Student: The target is bacterial hexulose-6-phosphate synthase: MSHKHKVTIEKVFAHPIATNIDWKKLASALEHFGAEIDVSNANRAHIKLNDAELTLGLPHHGHELANKEEVTKLRHFLEEQGLTPDSL

The starting binder is: SIFDILEALIRSILKEGDPRRIAKLLERMEKQLKKLNKKLGSKELERFIKQAKKNKRKAEKMAKGEDPDRNGANINVSLNSIRIKLRRIQAAQ

Folding the sequences together gives this model.
Amino acid sequence: MSHKHKVTIEKVFAHPIATNIDWKKLASALEHFGAEIDVSNANRAHIKLNDAELTLGLPHHGHELANKEEVTKLRHFLEEQGLTPDSL
Amino acid sequence: SIFDILEALIRSILKEGDPRRIAKLLERMEKQLKKLNKKLGSKELERFIKQAKKNKRKAEKMAKGEDPDRNGANINVSLNSIRIKLRRIQAAQ
């Protein structure tokens, strides 16, 4: 089991809200847990998990998901889909 | 009730370490979901039946040593999603 993927998911649920989540690490962790991800040329990620979809805004600069609103959207989506630190 | 049986099956699968046992429990889960779908008739329950079949195939791959960490993680995430949604369906009855 990849401990790094679990740690990345835990970071999404961190208190206070993390603003330094590396997108490539996050995408890798989500795909490990069964998500399908499609990134558009408009810096948006379309994430499918359990036949549900989320559209997430990605950073224009750097490699980190820095927008607290987008992290919150992701957290709520993952809770809905059962991908939480407690389920890992 | 069928909901109580499904809850117990999901909890048993989440705690089970033997992939062959997981596959058998998923087969039982599929049968209970079909019974519930006969009573309620919903597209959501149809999706759960398909997910249980897919998860059984993943457990069978685990039993053969094929990517056991990934297959196990995928089963667990799928089951937690189904458990949450089954609780919502039960509350709406």

All structures and outcomes here are model predictions, with no experiment behind them.

The first candidate combines R70K and I84S in the binder's fourth helix. R70 hydrogen-bonds to the backbone of target E31, while I84 grazes target E79 and G82. What happens?

Tutor: Predicted binding is weaker, and the candidate cannot be placed reliably. Either mutation could be responsible, so the starting design remains the incumbent.

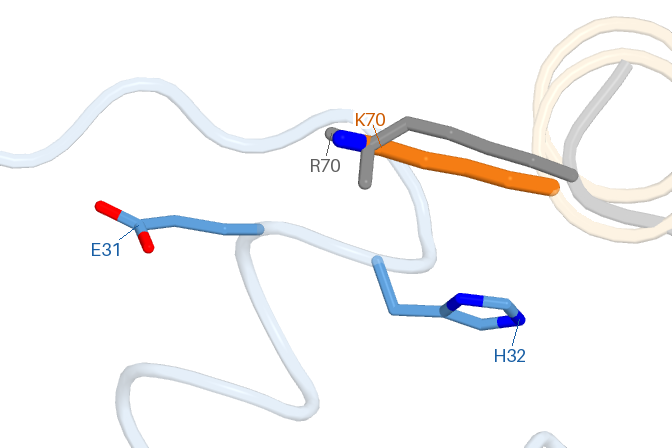
Binder R70K near target E31 and H32, with old side chains gray, new ones orange and target residues blue. Here and below, any dashes link polar atoms that lie close in one sampled model; the discussion ignores those that don't recur across predictions.

Student: What about R70K alone, changing that same partner of target E31?

Tutor: The modelled interface is essentially unchanged, and the mutation is set aside. Lysine gives up the hydrogen bond and rests against target H32. That suggests I84S caused the earlier loss, perhaps by removing nonpolar bulk.

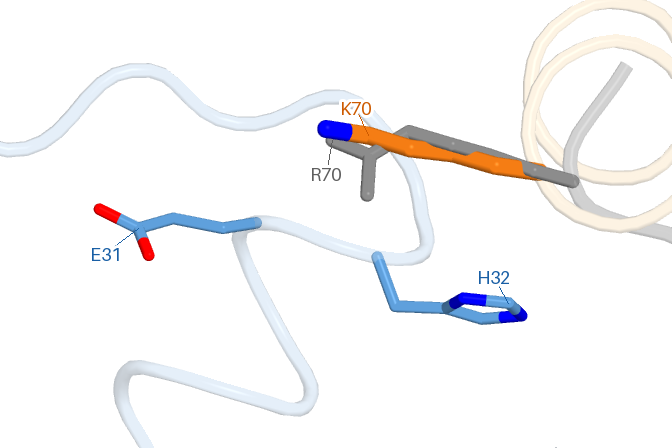
Binder R70K with target E31 and H32.

Student: Binder N80 lightly brushes target G82 and S87. How does N80L fare?

Tutor: It is a poorer predicted binder, with no dependable placement. This edge of the site may prefer a polar group, though such faint contacts explain little.

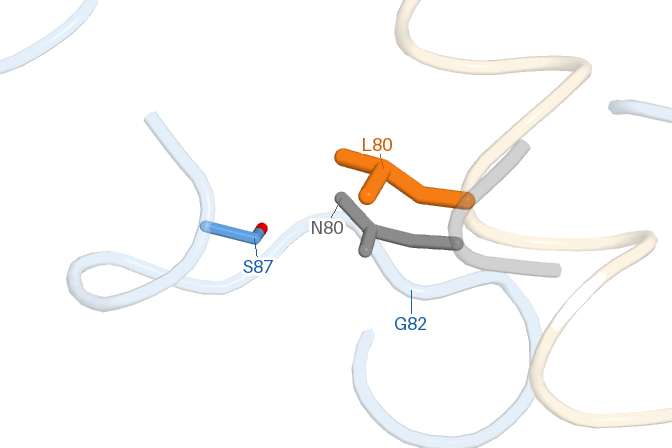
Binder N80L beside target G82 and S87.

Student: Binder S81 hydrogen-bonds to target N50 and lies against target Q81. What does S81N do?

Tutor: The modelled interface improves greatly, making this the incumbent. Asparagine nestles against both residues and hydrogen-bonds to target Q81 and the backbone of target E80. Its longer amide probably reaches partners that serine cannot. Elsewhere, binder R47 gains a hydrogen bond to the backbone of target N50, and binder K85 forms a salt bridge with target E80.

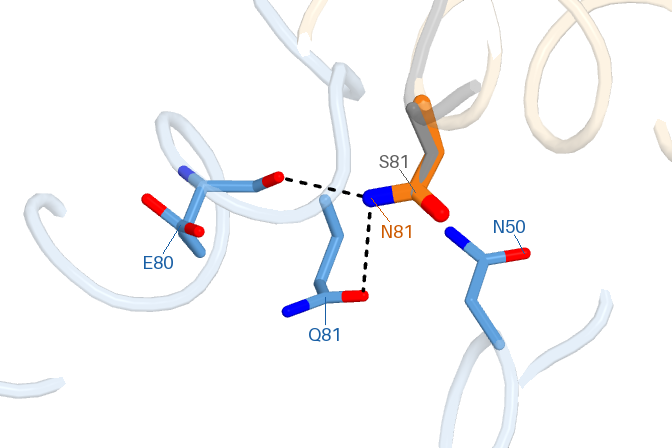
Binder S81N among target N50, E80 and Q81.

Student: Next come Q51H and K85D. Binder Q51, in the third helix, skims target N50 and D51; K85 leans on target E80 and pairs with its charge.

Tutor: Predicted binding is far weaker, and no trustworthy pose emerges. Aspartate might repel target E80, but its effect cannot be separated from the histidine's.

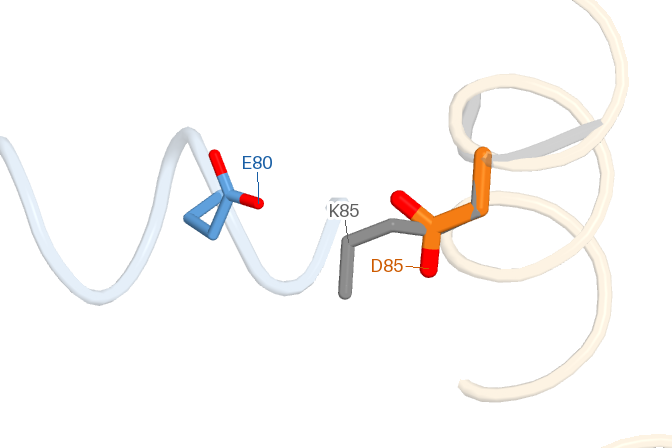
Binder K85D near target E80, with the variant overlaid on the earlier design's pose.

Student: And S78N with K85R? Binder S78 only just reaches target N50, and K85 has its salt bridge to target E80.

Tutor: Predicted binding stays about level, so the incumbent stands. Binder N78 hydrogen-bonds to target N50 and binder Q51 to target D51, but R85 finds no lasting partner and R47 loses its backbone bond. The gains and losses may cancel.

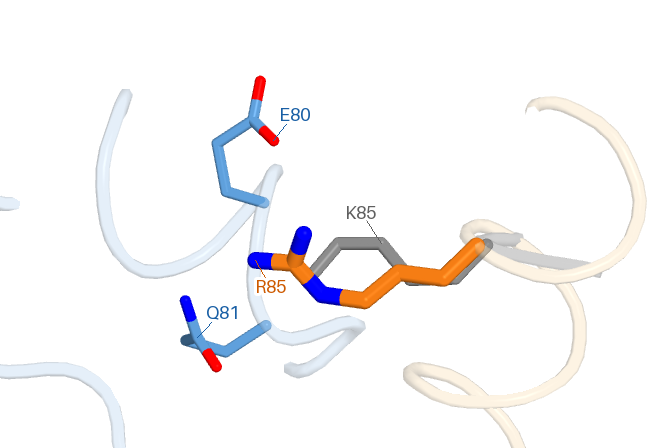
Binder K85R with target E80 and Q81.

Student: Suppose we combine D69E and G72Q in the fourth helix. D69 grazes target H32, while G72 has no consistent contact.

Tutor: The modelled interface holds steady, and neither is kept. E69 touches and hydrogen-bonds to target S2, while Q72 stays unengaged. The target's chain end may be too mobile to offer much grip.

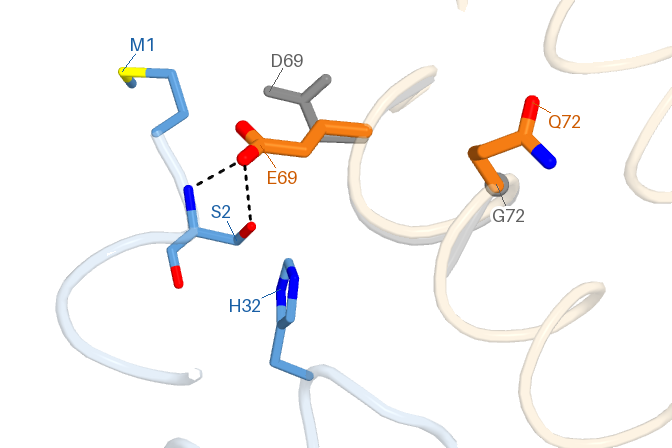
Binder D69E and G72Q with target M1, S2 and H32.

Student: Does D69E by itself, replacing that light touch on target H32, behave differently?

Tutor: It is again a comparable predicted binder and is not adopted. Glutamate lies against target M1 and hydrogen-bonds to the backbone of target M1 and S2, while binder R47 loses its bond to target N50. Extra contacts need not bring a net gain.

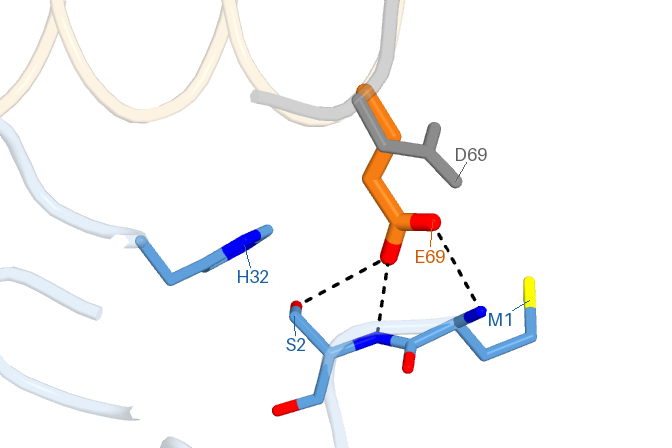
Binder D69E near target M1, S2 and H32.

Student: Binder A73 sits against the ring of target F33. What comes of A73V?

Tutor: The modelled interface deteriorates sharply, leaving the binding position uncertain. Alanine probably fills the available space already, so branched valine would crowd the ring. Valine also suits helices less well.

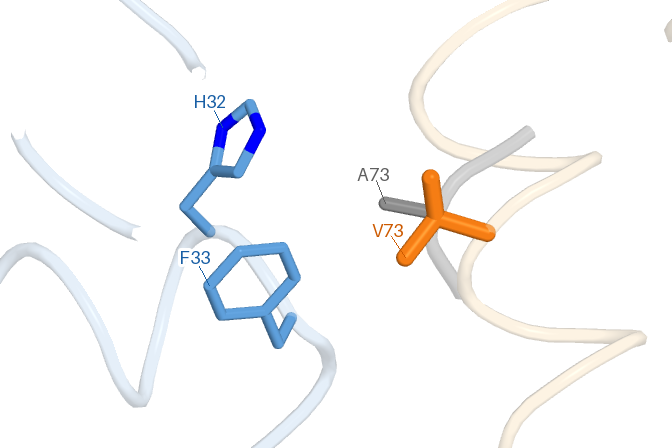
Binder A73V beside target H32 and F33.

Student: Consider N74Y with S78H. Binder N74 hydrogen-bonds to the backbone of target G34, and S78 brushes target N50.

Tutor: This candidate is predicted to bind much more weakly and has no credible pose. The rings may fit poorly against the target's loops, but neither can be blamed individually.

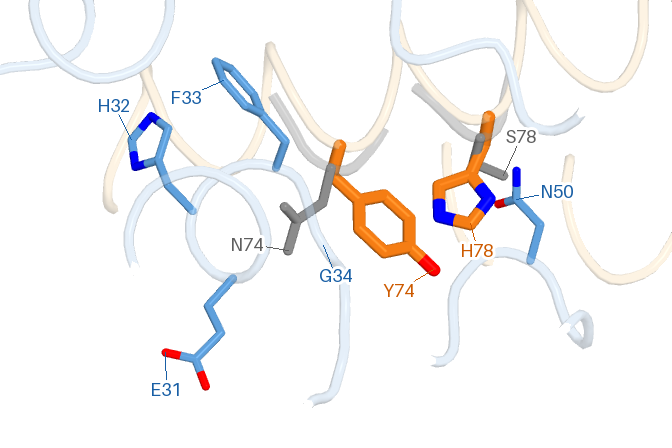
Binder N74Y and S78H with target E31, H32, F33, G34 and N50.

Student: How about N80G and K85G? In the incumbent, N80 rests on target G82, and K85 pairs with target E80.

Tutor: The result is a far poorer predicted binder that cannot be positioned with confidence. Glycines remove both side chains and may also loosen the helix carrying most of the interface.

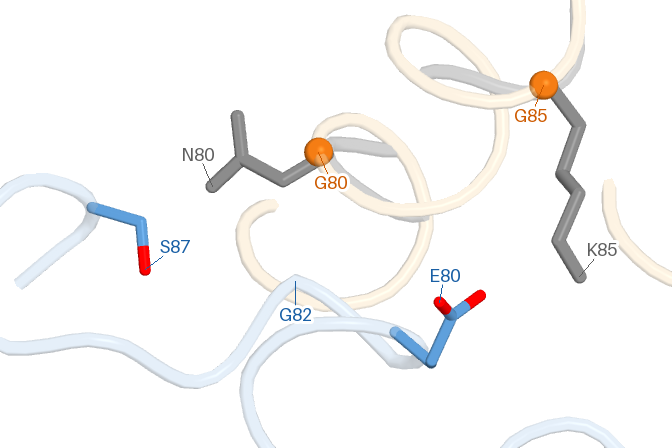
Binder N80G and K85G near target E80, G82 and S87.

Student: Now take N81K with R88E. Binder N81 touches target N50 and hydrogen-bonds to target Q81 and the E80 backbone; R88 forms a salt bridge with that same E80.

Tutor: Predicted binding becomes much weaker, with no convincing arrangement of the complex. Lysine cannot reproduce the amide's bonding pattern, and glutamate puts like charges together. Either or both could matter.

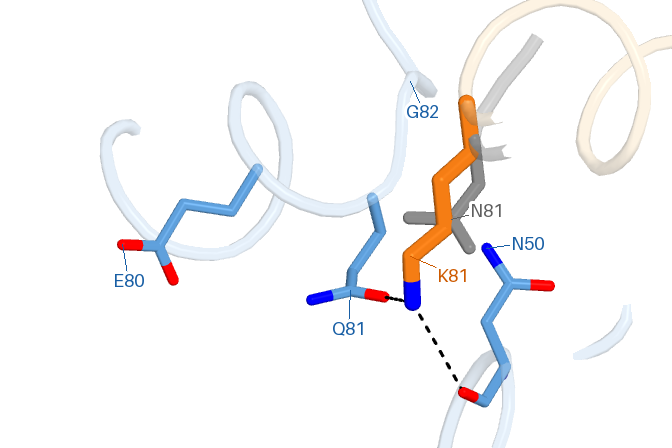
Binder N81K among target N50, E80, Q81 and G82.

Student: What does S78L do to the binder's glancing contact with target N50?

Tutor: The modelled interface deteriorates severely, and the pose becomes unreliable. Since asparagine is tolerated here in one pair and histidine belongs to a much poorer one, this spot seems to suit compact polar side chains.

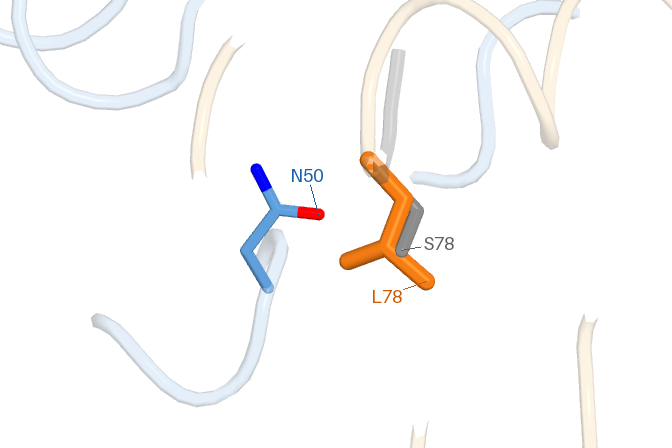
Binder S78L beside target N50.

Student: And K85E, reversing the charge that pairs with target E80?

Tutor: Predicted binding hardly shifts, and the incumbent stays. E85 makes no persistent target contact, so the salt bridge looks dispensable. The earlier losses involving K85D and K85G may therefore stem from their companion mutations, or from aspartate and glycine supporting a helix poorly.

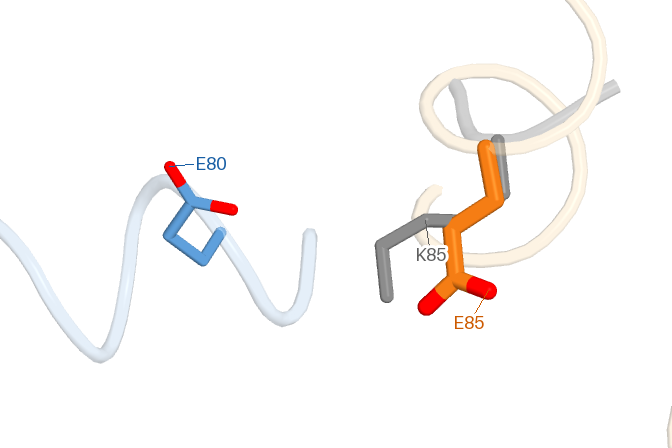
Binder K85E near target E80.

Student: Take Q51R with R70K. Binder Q51 skims target N50 and D51; R70 touches target H32 and hydrogen-bonds to the E31 backbone.

Tutor: This candidate is predicted to bind more tightly and becomes the incumbent, carrying both mutations. R51 lies along target N50, hydrogen-bonds to it and forms a salt bridge with target D51. K70 keeps only the H32 contact, while binder R47 loses its backbone bond and K85 its salt bridge. R70K alone was neutral in the starting design, so arginine reaching the acidic loop is the likelier cause, though Q51R is never tested alone.

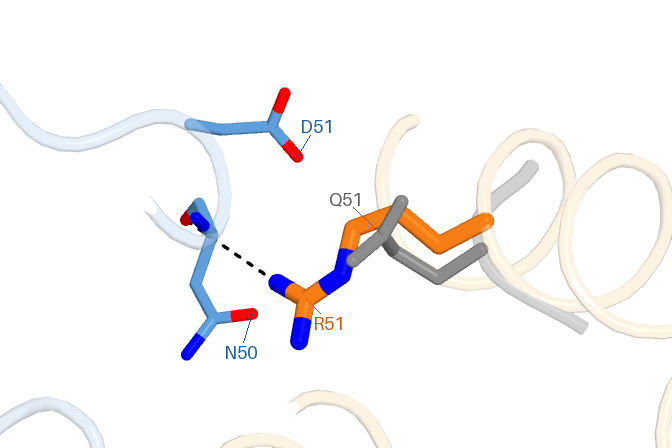
Binder Q51R with target N50 and D51.

Student: What about N74Q, where the binder's asparagine hydrogen-bonds to the backbone of target G34?

Tutor: Predicted binding is far stronger, and the mutation is kept. Glutamine hydrogen-bonds to the backbone of target H32 instead and settles against target F33 and G34. Its extra methylene probably adds packing while letting the amide reach the end of the target's helix.

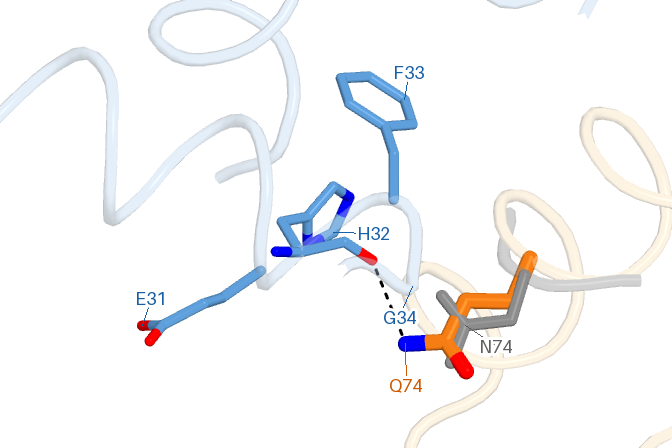
Binder N74Q beside target E31, H32, F33 and G34.

Student: Which design comes out best overall?

Tutor: The one carrying Q51R, R70K, N74Q and S81N. It is a far better predicted binder than the starting design, with a confidently modelled interface.

Its sequence is: SIFDILEALIRSILKEGDPRRIAKLLERMEKQLKKLNKKLGSKELERFIKRAKKNKRKAEKMAKGEDPDKNGAQINVSLNNIRIKLRRIQAAQ

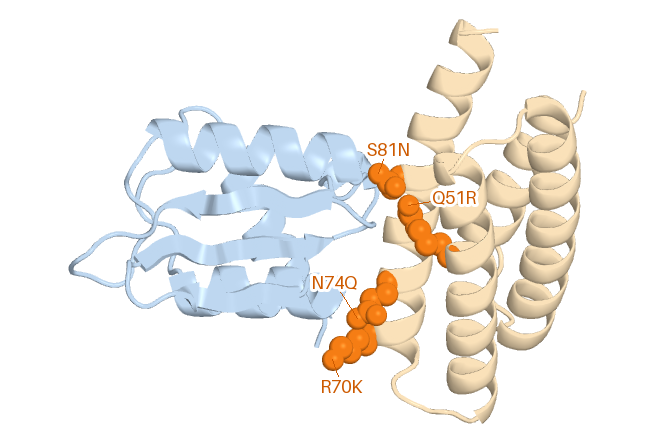
The whole final complex, with the target pale blue, the binder pale orange and side chains differing from the start as orange spheres.

Student: So what does this target want from a binder?

Tutor: The predictions favor a helix with a snug nonpolar center flanked by amides. Binder A73 stays small against target F33, while V77, never varied, covers target F33, L49 and L83. The clearest gains come from binder Q74, bonding to the backbone of target H32, and binder N81, bonding to target Q81 and the E80 backbone.

Around these, the predictions favor binder R51 facing target D51 and retain binder R88 facing target E80, though neither is tested alone. Binder position 70 accepts lysine or arginine, position 85 needs no positive charge, and the mutations at 69 and 72 add nothing evident.

They argue against branching at binder position 73 and leucine at 78 or 80. More tentatively, because the evidence comes from pairs, they discourage serine at 84, rings at 74 and 78, glycines at 80 and 85, histidine at 51 with aspartate at 85, and lysine at 81 with glutamate at 88.